# Substitutions in a minibinder against a DUF2147 protein

The target is a DUF2147 domain-containing protein from the bacterial candidate phyla, possibly one domain of a longer chain. Its site spans strands bearing aromatic and charged side chains, flanked by loops.

Target sequence: MLLGTAILFLSFPAGAKSNSPAGSWKTIDDKTGEPKGVVEIWEEKGVLYGKIIETVEKPKDGKPKICDKCEGALKNAPILGLRIIWNLKKDGSEWNGGWILDPDNGKIYRAKMSLLNDGSELEVRGYIGFSFIGRSQVWKRVE

Starting binder, a helical protein of 72 residues: QEEEEIDNVTLEEMKEELEEWFKEYRDVEEMLEENEDDEVTVEILEQMLKQLQKDFVVMLQRIREKIRRLQQ

Predicted starting complex, target first:
């Protein structure tokens, strides 16, 4: 009954500078540069995970947006709440060794992340094979 | 653009990324064992293994091309 009490009392200012990708991040559409949503990144025992917590596009006809290109258990999963980042671990100045799901095409890419601008921005790189074969985005921390 | 990028990367750097690949592959295998009772997690991890296997093929192709360019 009082399950969230301790968690609810531990609020931190949004947009505070940090040495970790943990937190909430405004994402962009690679092709248009326009806002796409918000991803929450959290840490469990030194490992980072992330999920979509907001989308700019609203549900059509009362139906939530879904990952219709995802495979298996994620097929047709709602985009809101979809876990898209797994297994990132700190390795020097970056976080790597994990992967990211692109809900637009349902594909999983290996991922690396680096903090920019004193932790207010996050460079997210998804790639296939070697890290130089890929694309980067810069996400902005929710203030 | 890819050909220019492969000329700017060393074989040593490619070897280091291969070592990261093997570590990632082992990590996913361990996660599969730890989560064998969670069907959703198992399916996600199996998709990641499949992607890692595809990545490995790409990595080998690029190493072969790098070696070929160094022999010219």

The binder's second and third helices cross target Trp99 and Arg110 on the strands, reaching target loops around Ala73 and Phe130. Nothing here is measured in a lab: every structure and outcome is a computed prediction. Each trial is compared with the parent sequence, the best design up to that point.

## Trial 1: Isoleucine in place of Glu43

Binder Glu43, on the third helix, rests against target Ala73 and hydrogen bonds to its backbone. With isoleucine, the modelled interaction gets far weaker. No reliable pose emerges, but this loop probably favors a polar partner.

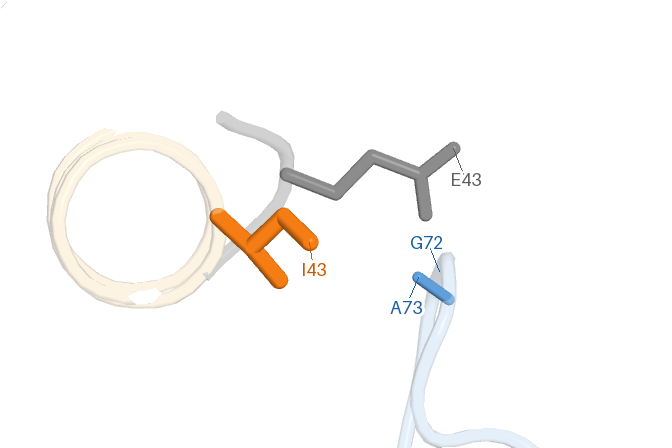
Isoleucine in place of Glu43 near target Gly72 and Ala73, with the old side chain gray, the new one orange and target residues blue. Here and below, any dashes link polar atoms that lie close in one sampled model; the description keeps to bonds found in a majority of the models.

## Trial 2: Glutamine in place of Trp21

Binder Trp21, on the second helix, lies against target Arg110. The substitution leaves the modelled interaction about the same. Glutamine only grazes target Arg110 and Gly129, while binder Glu17 trades its hydrogen bonds to target Ser131 for a salt bridge with that arginine, perhaps compensating.

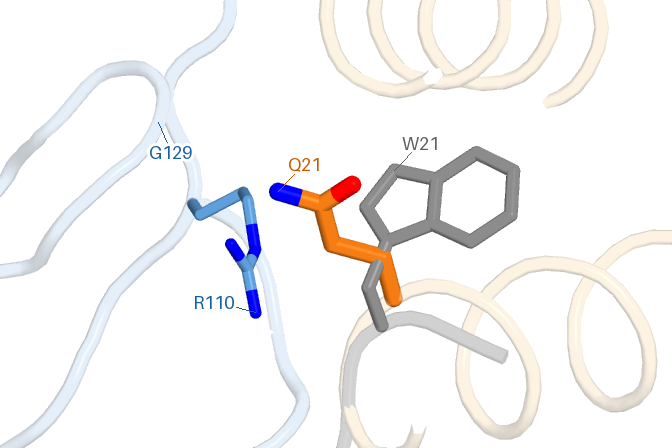
Glutamine in place of Trp21, with target Arg110 and Gly129.

## Trial 3: Asparagine in place of Glu43, tyrosine in place of Leu52, glutamate in place of Asp55

On the third helix, binder Glu43 bonds to target Ala73, and binder Leu52 brushes target Arg110. Binder Asp55 pairs with that arginine and hydrogen bonds to the target Gly129 backbone. Predicted strength hardly moves. Asparagine and glutamate preserve those polar links, which may explain the tolerance, and tyrosine leans on the arginine.

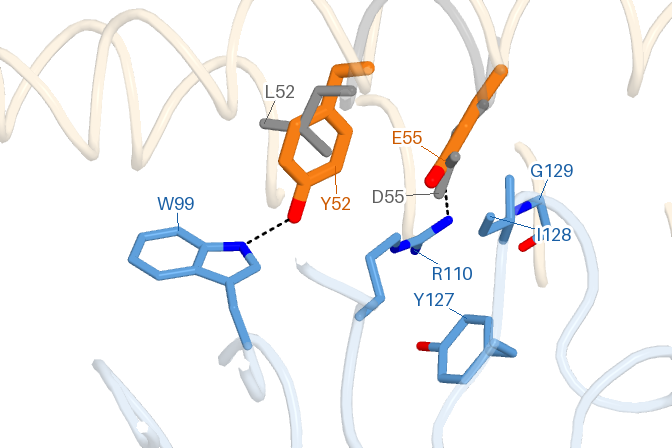
Glutamate in place of Asp55 and tyrosine in place of Leu52, with target Trp99, Arg110 and Gly129.

## Trial 4: Serine in place of Asp38, proline in place of Glu39, alanine in place of Gln61

Binder Asp38 sits in a loop, Glu39 opens the third helix and Gln61 lies further along it; none keeps contact with the target. The modelled interaction gets stronger, and this becomes the parent sequence. The new residues make no steady contacts to explain the gain. Serine and proline often favor helix starts and alanine suits helices, so the fold may benefit.

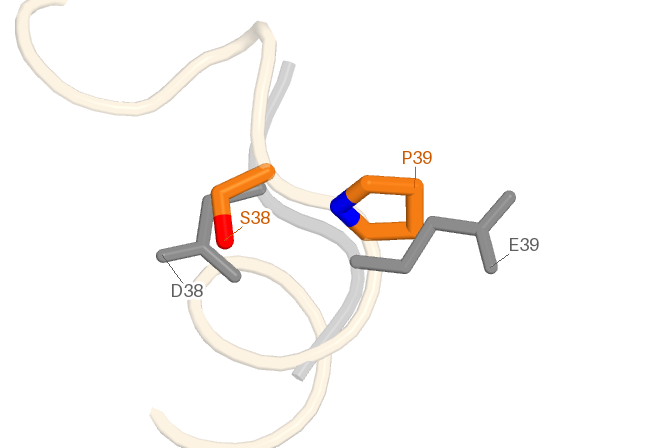
Serine in place of Asp38 and proline in place of Glu39, with no target residue near enough to draw.

## Trial 5: Methionine in place of Glu5, valine in place of Leu45, isoleucine in place of Asp55

Binder Glu5, on the first helix, touches target Phe132. Binder Leu45 meets target Trp99, and binder Asp55 engages target Arg110, Ile128 and Gly129. A far weaker modelled interaction results, without a dependable pose. Isoleucine cannot reproduce aspartate's hydrogen bond, a plausible but unisolated cause.

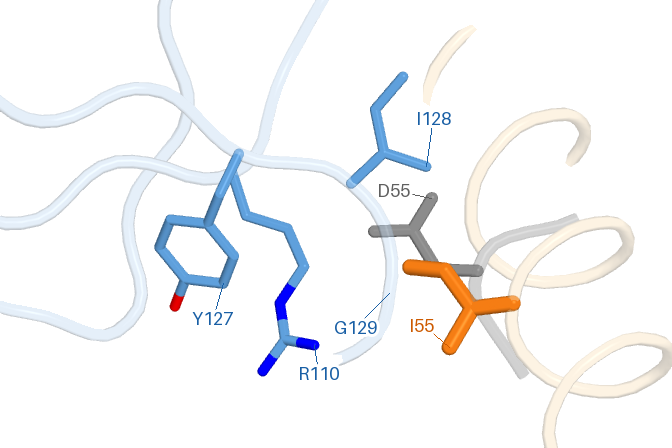
Isoleucine in place of Asp55, with target Arg110, Tyr127, Ile128 and Gly129.

## Trial 6: Histidine in place of Glu17, asparagine in place of Gln47

Binder Glu17 touches target Phe130 and hydrogen bonds to target Ser131, while binder Gln47 bonds to the target Glu71 backbone. The modelled interaction weakens sharply, and the binder's placement becomes uncertain. Links to both target loops may be disturbed at once.

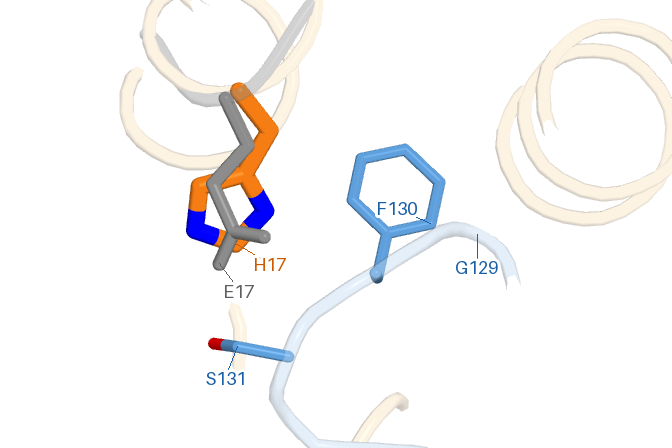
Histidine in place of Glu17, overlaid on the parent pose, with target Gly129, Phe130 and Ser131.

## Trial 7: Valine in place of Glu17, asparagine in place of Asp55

These binder carboxylates hydrogen bond to target Ser131 and Gly129, respectively. The modelled interaction gets weaker. In a shifted pose, valine touches target Phe130 and asparagine bonds to the target Ile128 backbone. Losing the original bonds may loosen the hold on this loop.

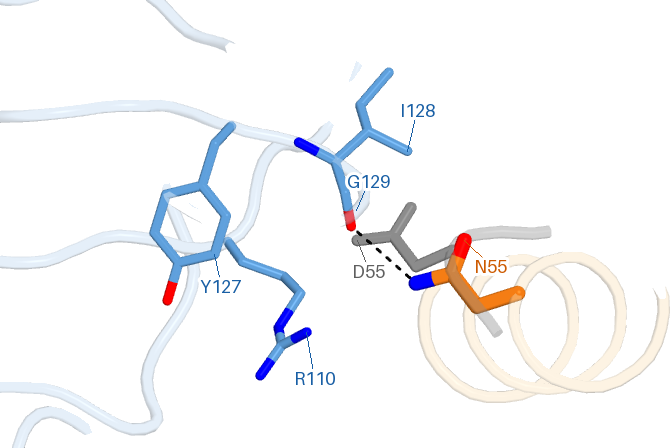
Asparagine in place of Asp55, with target Arg110, Tyr127, Ile128 and Gly129.

## Trial 8: Threonine in place of Val9, glycine in place of Glu24, valine in place of Leu45

Binder Val9, in a loop, touches target Phe132, and binder Leu45 touches target Trp99. Binder Glu24 lies on target Gly97 and forms a salt bridge with target Arg110. The modelled interaction is much weaker. Threonine and valine lose steady contact, and glycine only skims the target. Glycine may also destabilize the second helix.

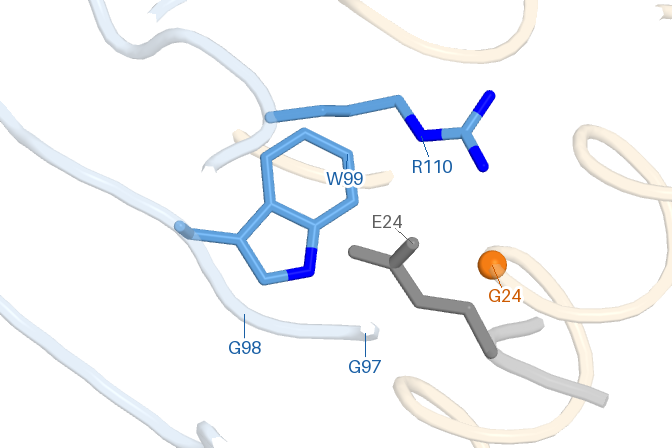
Glycine in place of Glu24, with target Gly97, Gly98, Trp99 and Arg110.

## Trial 9: Leucine in place of Val9, lysine in place of Glu20, valine in place of Leu45

Binder Val9 and Leu45 touch target Phe132 and Trp99, respectively, while binder Glu20 sits near the like-charged target Asp91. The modelled interaction is essentially unchanged. The pose shifts, and none of the new residues holds a contact. Relief of repulsion may offset lost packing, and valine at binder position 45 appears tolerable here.

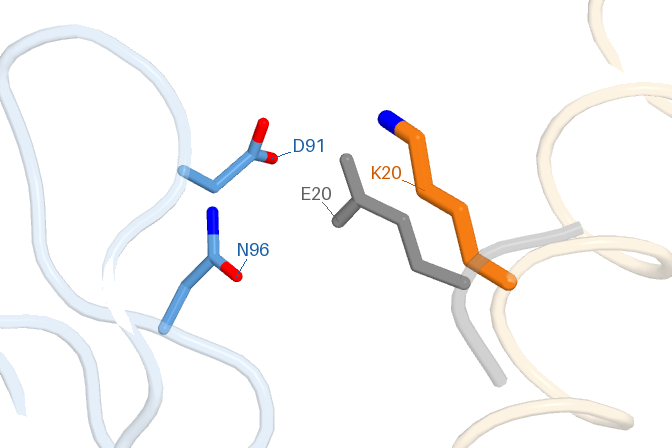
Lysine in place of Glu20, with target Asp91 and Asn96.

## Trial 10: Glutamine in place of Glu17

Binder Glu17 touches target Phe130 and bonds to both side chain and backbone of target Ser131. This substitution makes the modelled interaction far weaker. Glutamine keeps the packing but loses the bonds, suggesting that the carboxylate matters. Those bonds also vanish harmlessly in trials 2 and 9, so the charge itself may count.

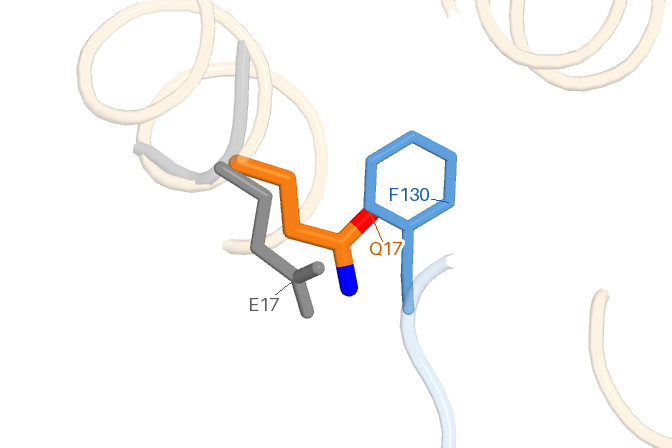
Glutamine in place of Glu17 beside target Phe130, with the parent binder overlaid on the new pose.

## Trial 11: Isoleucine in place of Met31, tyrosine in place of Met59, alanine in place of Ile63

Binder Met31 contacts target Trp99, while binder Met59 and Ile63, on the third helix, meet target Phe130. Predicted strength falls steeply, and no trustworthy pose remains. Reshaped packing around both aromatic rings could be responsible, though the substitutions cannot be separated.

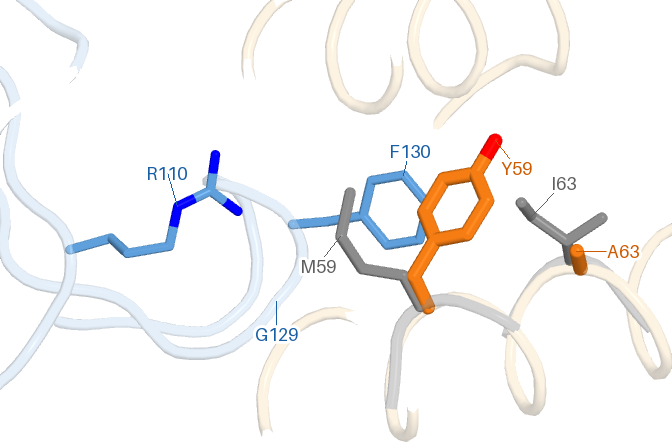
Tyrosine in place of Met59 and alanine in place of Ile63, overlaid on the parent pose, with target Arg110, Gly129 and Phe130.

## Trial 12: Asparagine in place of Glu24

Binder Glu24 rests on target Gly97 and pairs with target Arg110. Asparagine gives a stronger modelled interaction and joins the parent sequence. It keeps the glycine contact without the salt bridge, so contacts alone do not explain the gain. A compact polar side chain may fit this spot better than either glutamate or glycine.

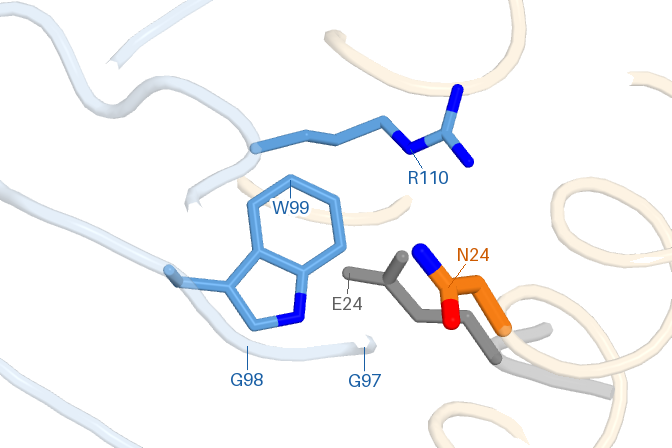
Asparagine in place of Glu24, with target Gly97, Gly98, Trp99 and Arg110.

## Trial 13: Lysine in place of Glu5, leucine in place of Val9

Both original binder residues touch target Phe132. The modelled interaction becomes far weaker. The pose shifts, with lysine still on the ring and leucine scarcely reaching it. Leucine is tolerated in trial 9, which casts suspicion on the charge reversal, although the backgrounds differ.

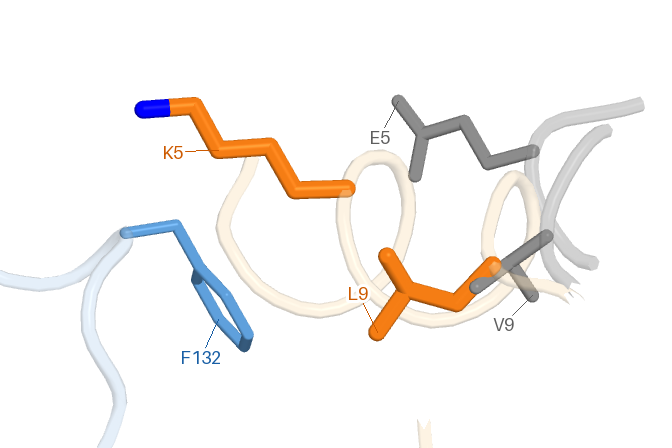
Lysine in place of Glu5 and leucine in place of Val9 beside target Phe132, with the parent binder overlaid on the new pose.

## Trial 14: Tyrosine in place of Val9, tryptophan in place of Met59

Binder Val9 meets target Phe132, and binder Met59 lies across target Gly129 and Phe130. Together the substitutions greatly weaken the modelled interaction. Both phenylalanine contacts persist, but tryptophan loses the glycine. Bulky rings may fit poorly against this loop.

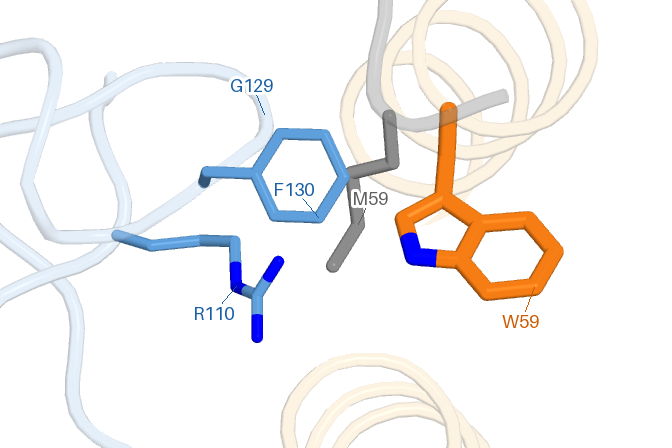
Tryptophan in place of Met59, with target Arg110, Gly129 and Phe130.

## Trial 15: Aspartate in place of Glu43, tyrosine in place of Arg62

Binder Glu43 bonds to the target Ala73 backbone, and binder Arg62, late in the third helix, touches target Phe130 and Ile133. The modelled interaction strengthens, and both substitutions enter the parent sequence. Aspartate keeps the bond and nestles against target Gly72 and Ala73. Tyrosine adds target Phe132 to the arginine's contacts, plausibly suiting this hydrophobic cluster. Either or both could supply the gain.

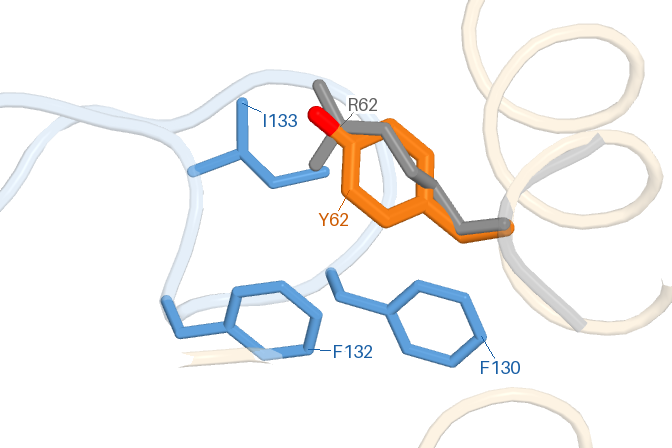
Tyrosine in place of Arg62, with target Phe130, Phe132 and Ile133.

## Trial 16: Leucine in place of Met48, tryptophan in place of Met59

Binder Met48 touches target Trp86 and Trp99, while binder Met59 covers target Gly129 and Phe130. The result is a much weaker modelled interaction. Leucine trades target Trp86 for Ile108, and tryptophan again misses target Gly129. Flexible methionine may follow these surfaces better.

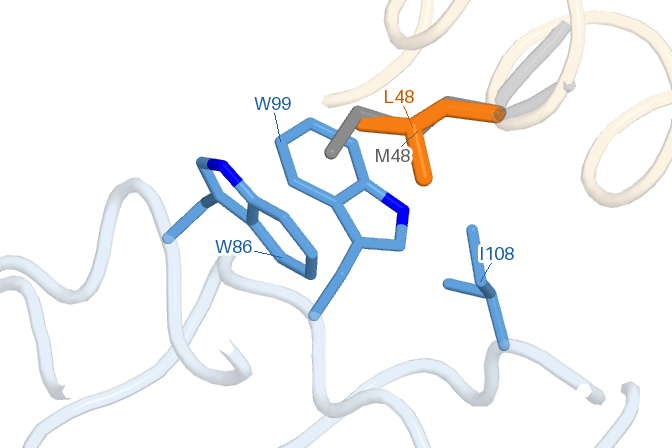
Leucine in place of Met48, with target Trp86, Trp99 and Ile108.

## Trial 17: Glutamate in place of Trp21, histidine in place of Gln47

Binder Trp21 lies on target Arg110; binder Gln47 bonds to the target Glu71 backbone and touches target Ile108. The modelled interaction weakens. Glutamate gains a salt bridge with the arginine, while histidine touches target Glu71 without bonding. Since trial 2 tolerates losing the tryptophan, histidine is the likelier cause.

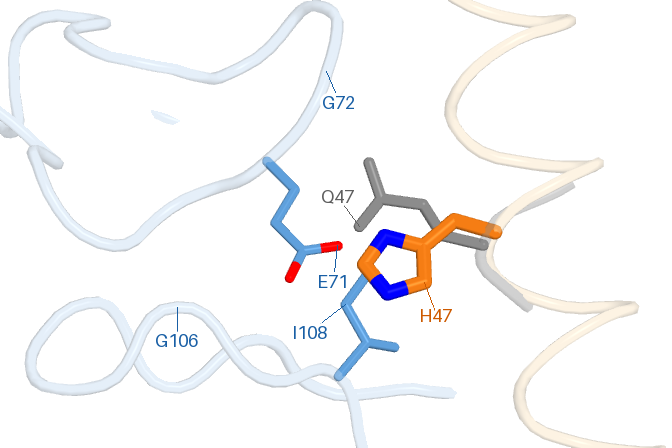
Histidine in place of Gln47, with target Glu71, Gly72, Gly106 and Ile108.

## Trial 18: Lysine in place of Gln47, tyrosine in place of Met59

Binder Gln47 engages target Glu71 and Ile108, and binder Met59 meets target Gly129 and Phe130. The modelled interaction comes out far weaker. The new residues keep those partners, and tyrosine adds hydrogen bonds to target Arg110 and Gly129, so the contacts offer little explanation. Binder Asp55 does lose target Ile128, possibly through crowding.

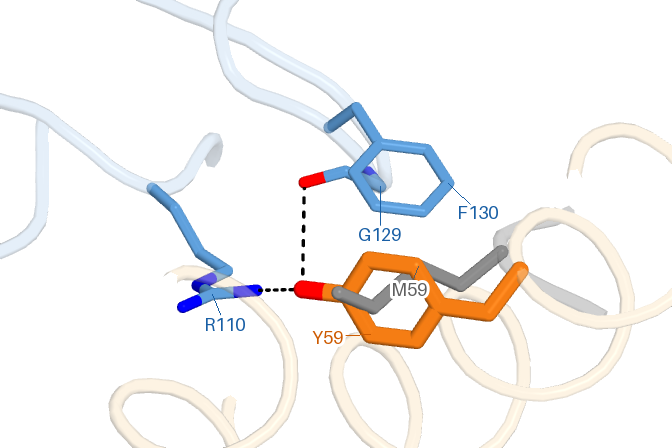
Tyrosine in place of Met59, with target Arg110, Gly129 and Phe130.

## The resulting design

The best design comes from trial 15 and carries binder Asn24, Ser38, Pro39, Asp43, Ala61 and Tyr62. Its modelled interaction is far stronger than the starting binder's, and its interface is confidently predicted.

Final sequence: QEEEEIDNVTLEEMKEELEEWFKNYRDVEEMLEENEDSPVTVDILEQMLKQLQKDFVVMLAYIREKIRRLQQ

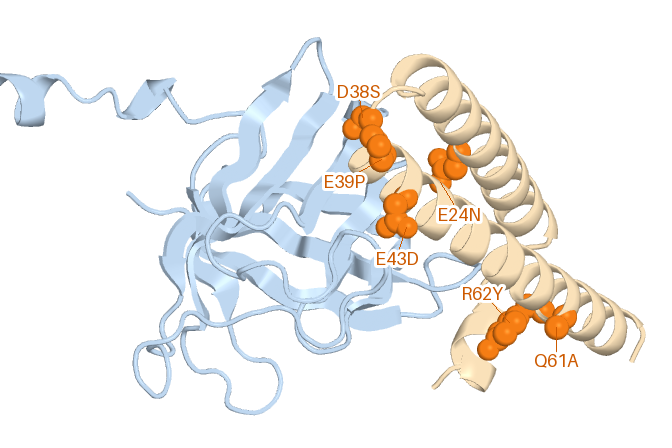
The final complex, with the target pale blue, the binder pale orange and side chains that differ from the start as orange spheres.

## What this target wants from a binder

Around the target Phe130 loop, the predictions favor acidic anchors beside hydrophobic packing. That means glutamate at binder position 17, reaching target Ser131, and aspartate or glutamate at binder position 55, engaging target Arg110 and Gly129. Binder Met14, Met59, Tyr62 and Ile63 cover the loop's nonpolar surface.

Over the strands, the favored design sets binder Val28, Ile44, Met48 and Leu52 against target Trp86 and Trp99, with a compact binder Asn24 on target Gly97. At the other loop, the predictions favor polar side chains that bond to the target backbone: aspartate, glutamate or asparagine at binder position 43, and glutamine at 47.

Single substitutions argue against isoleucine at binder position 43 and glutamine at 17. Combined substitutions suggest, less firmly, avoiding aromatic rings at 59, neutral residues at 55, glycine at 24 and lysine at 5. Added salt bridges or hydrogen bonds do not by themselves ensure stronger predicted binding.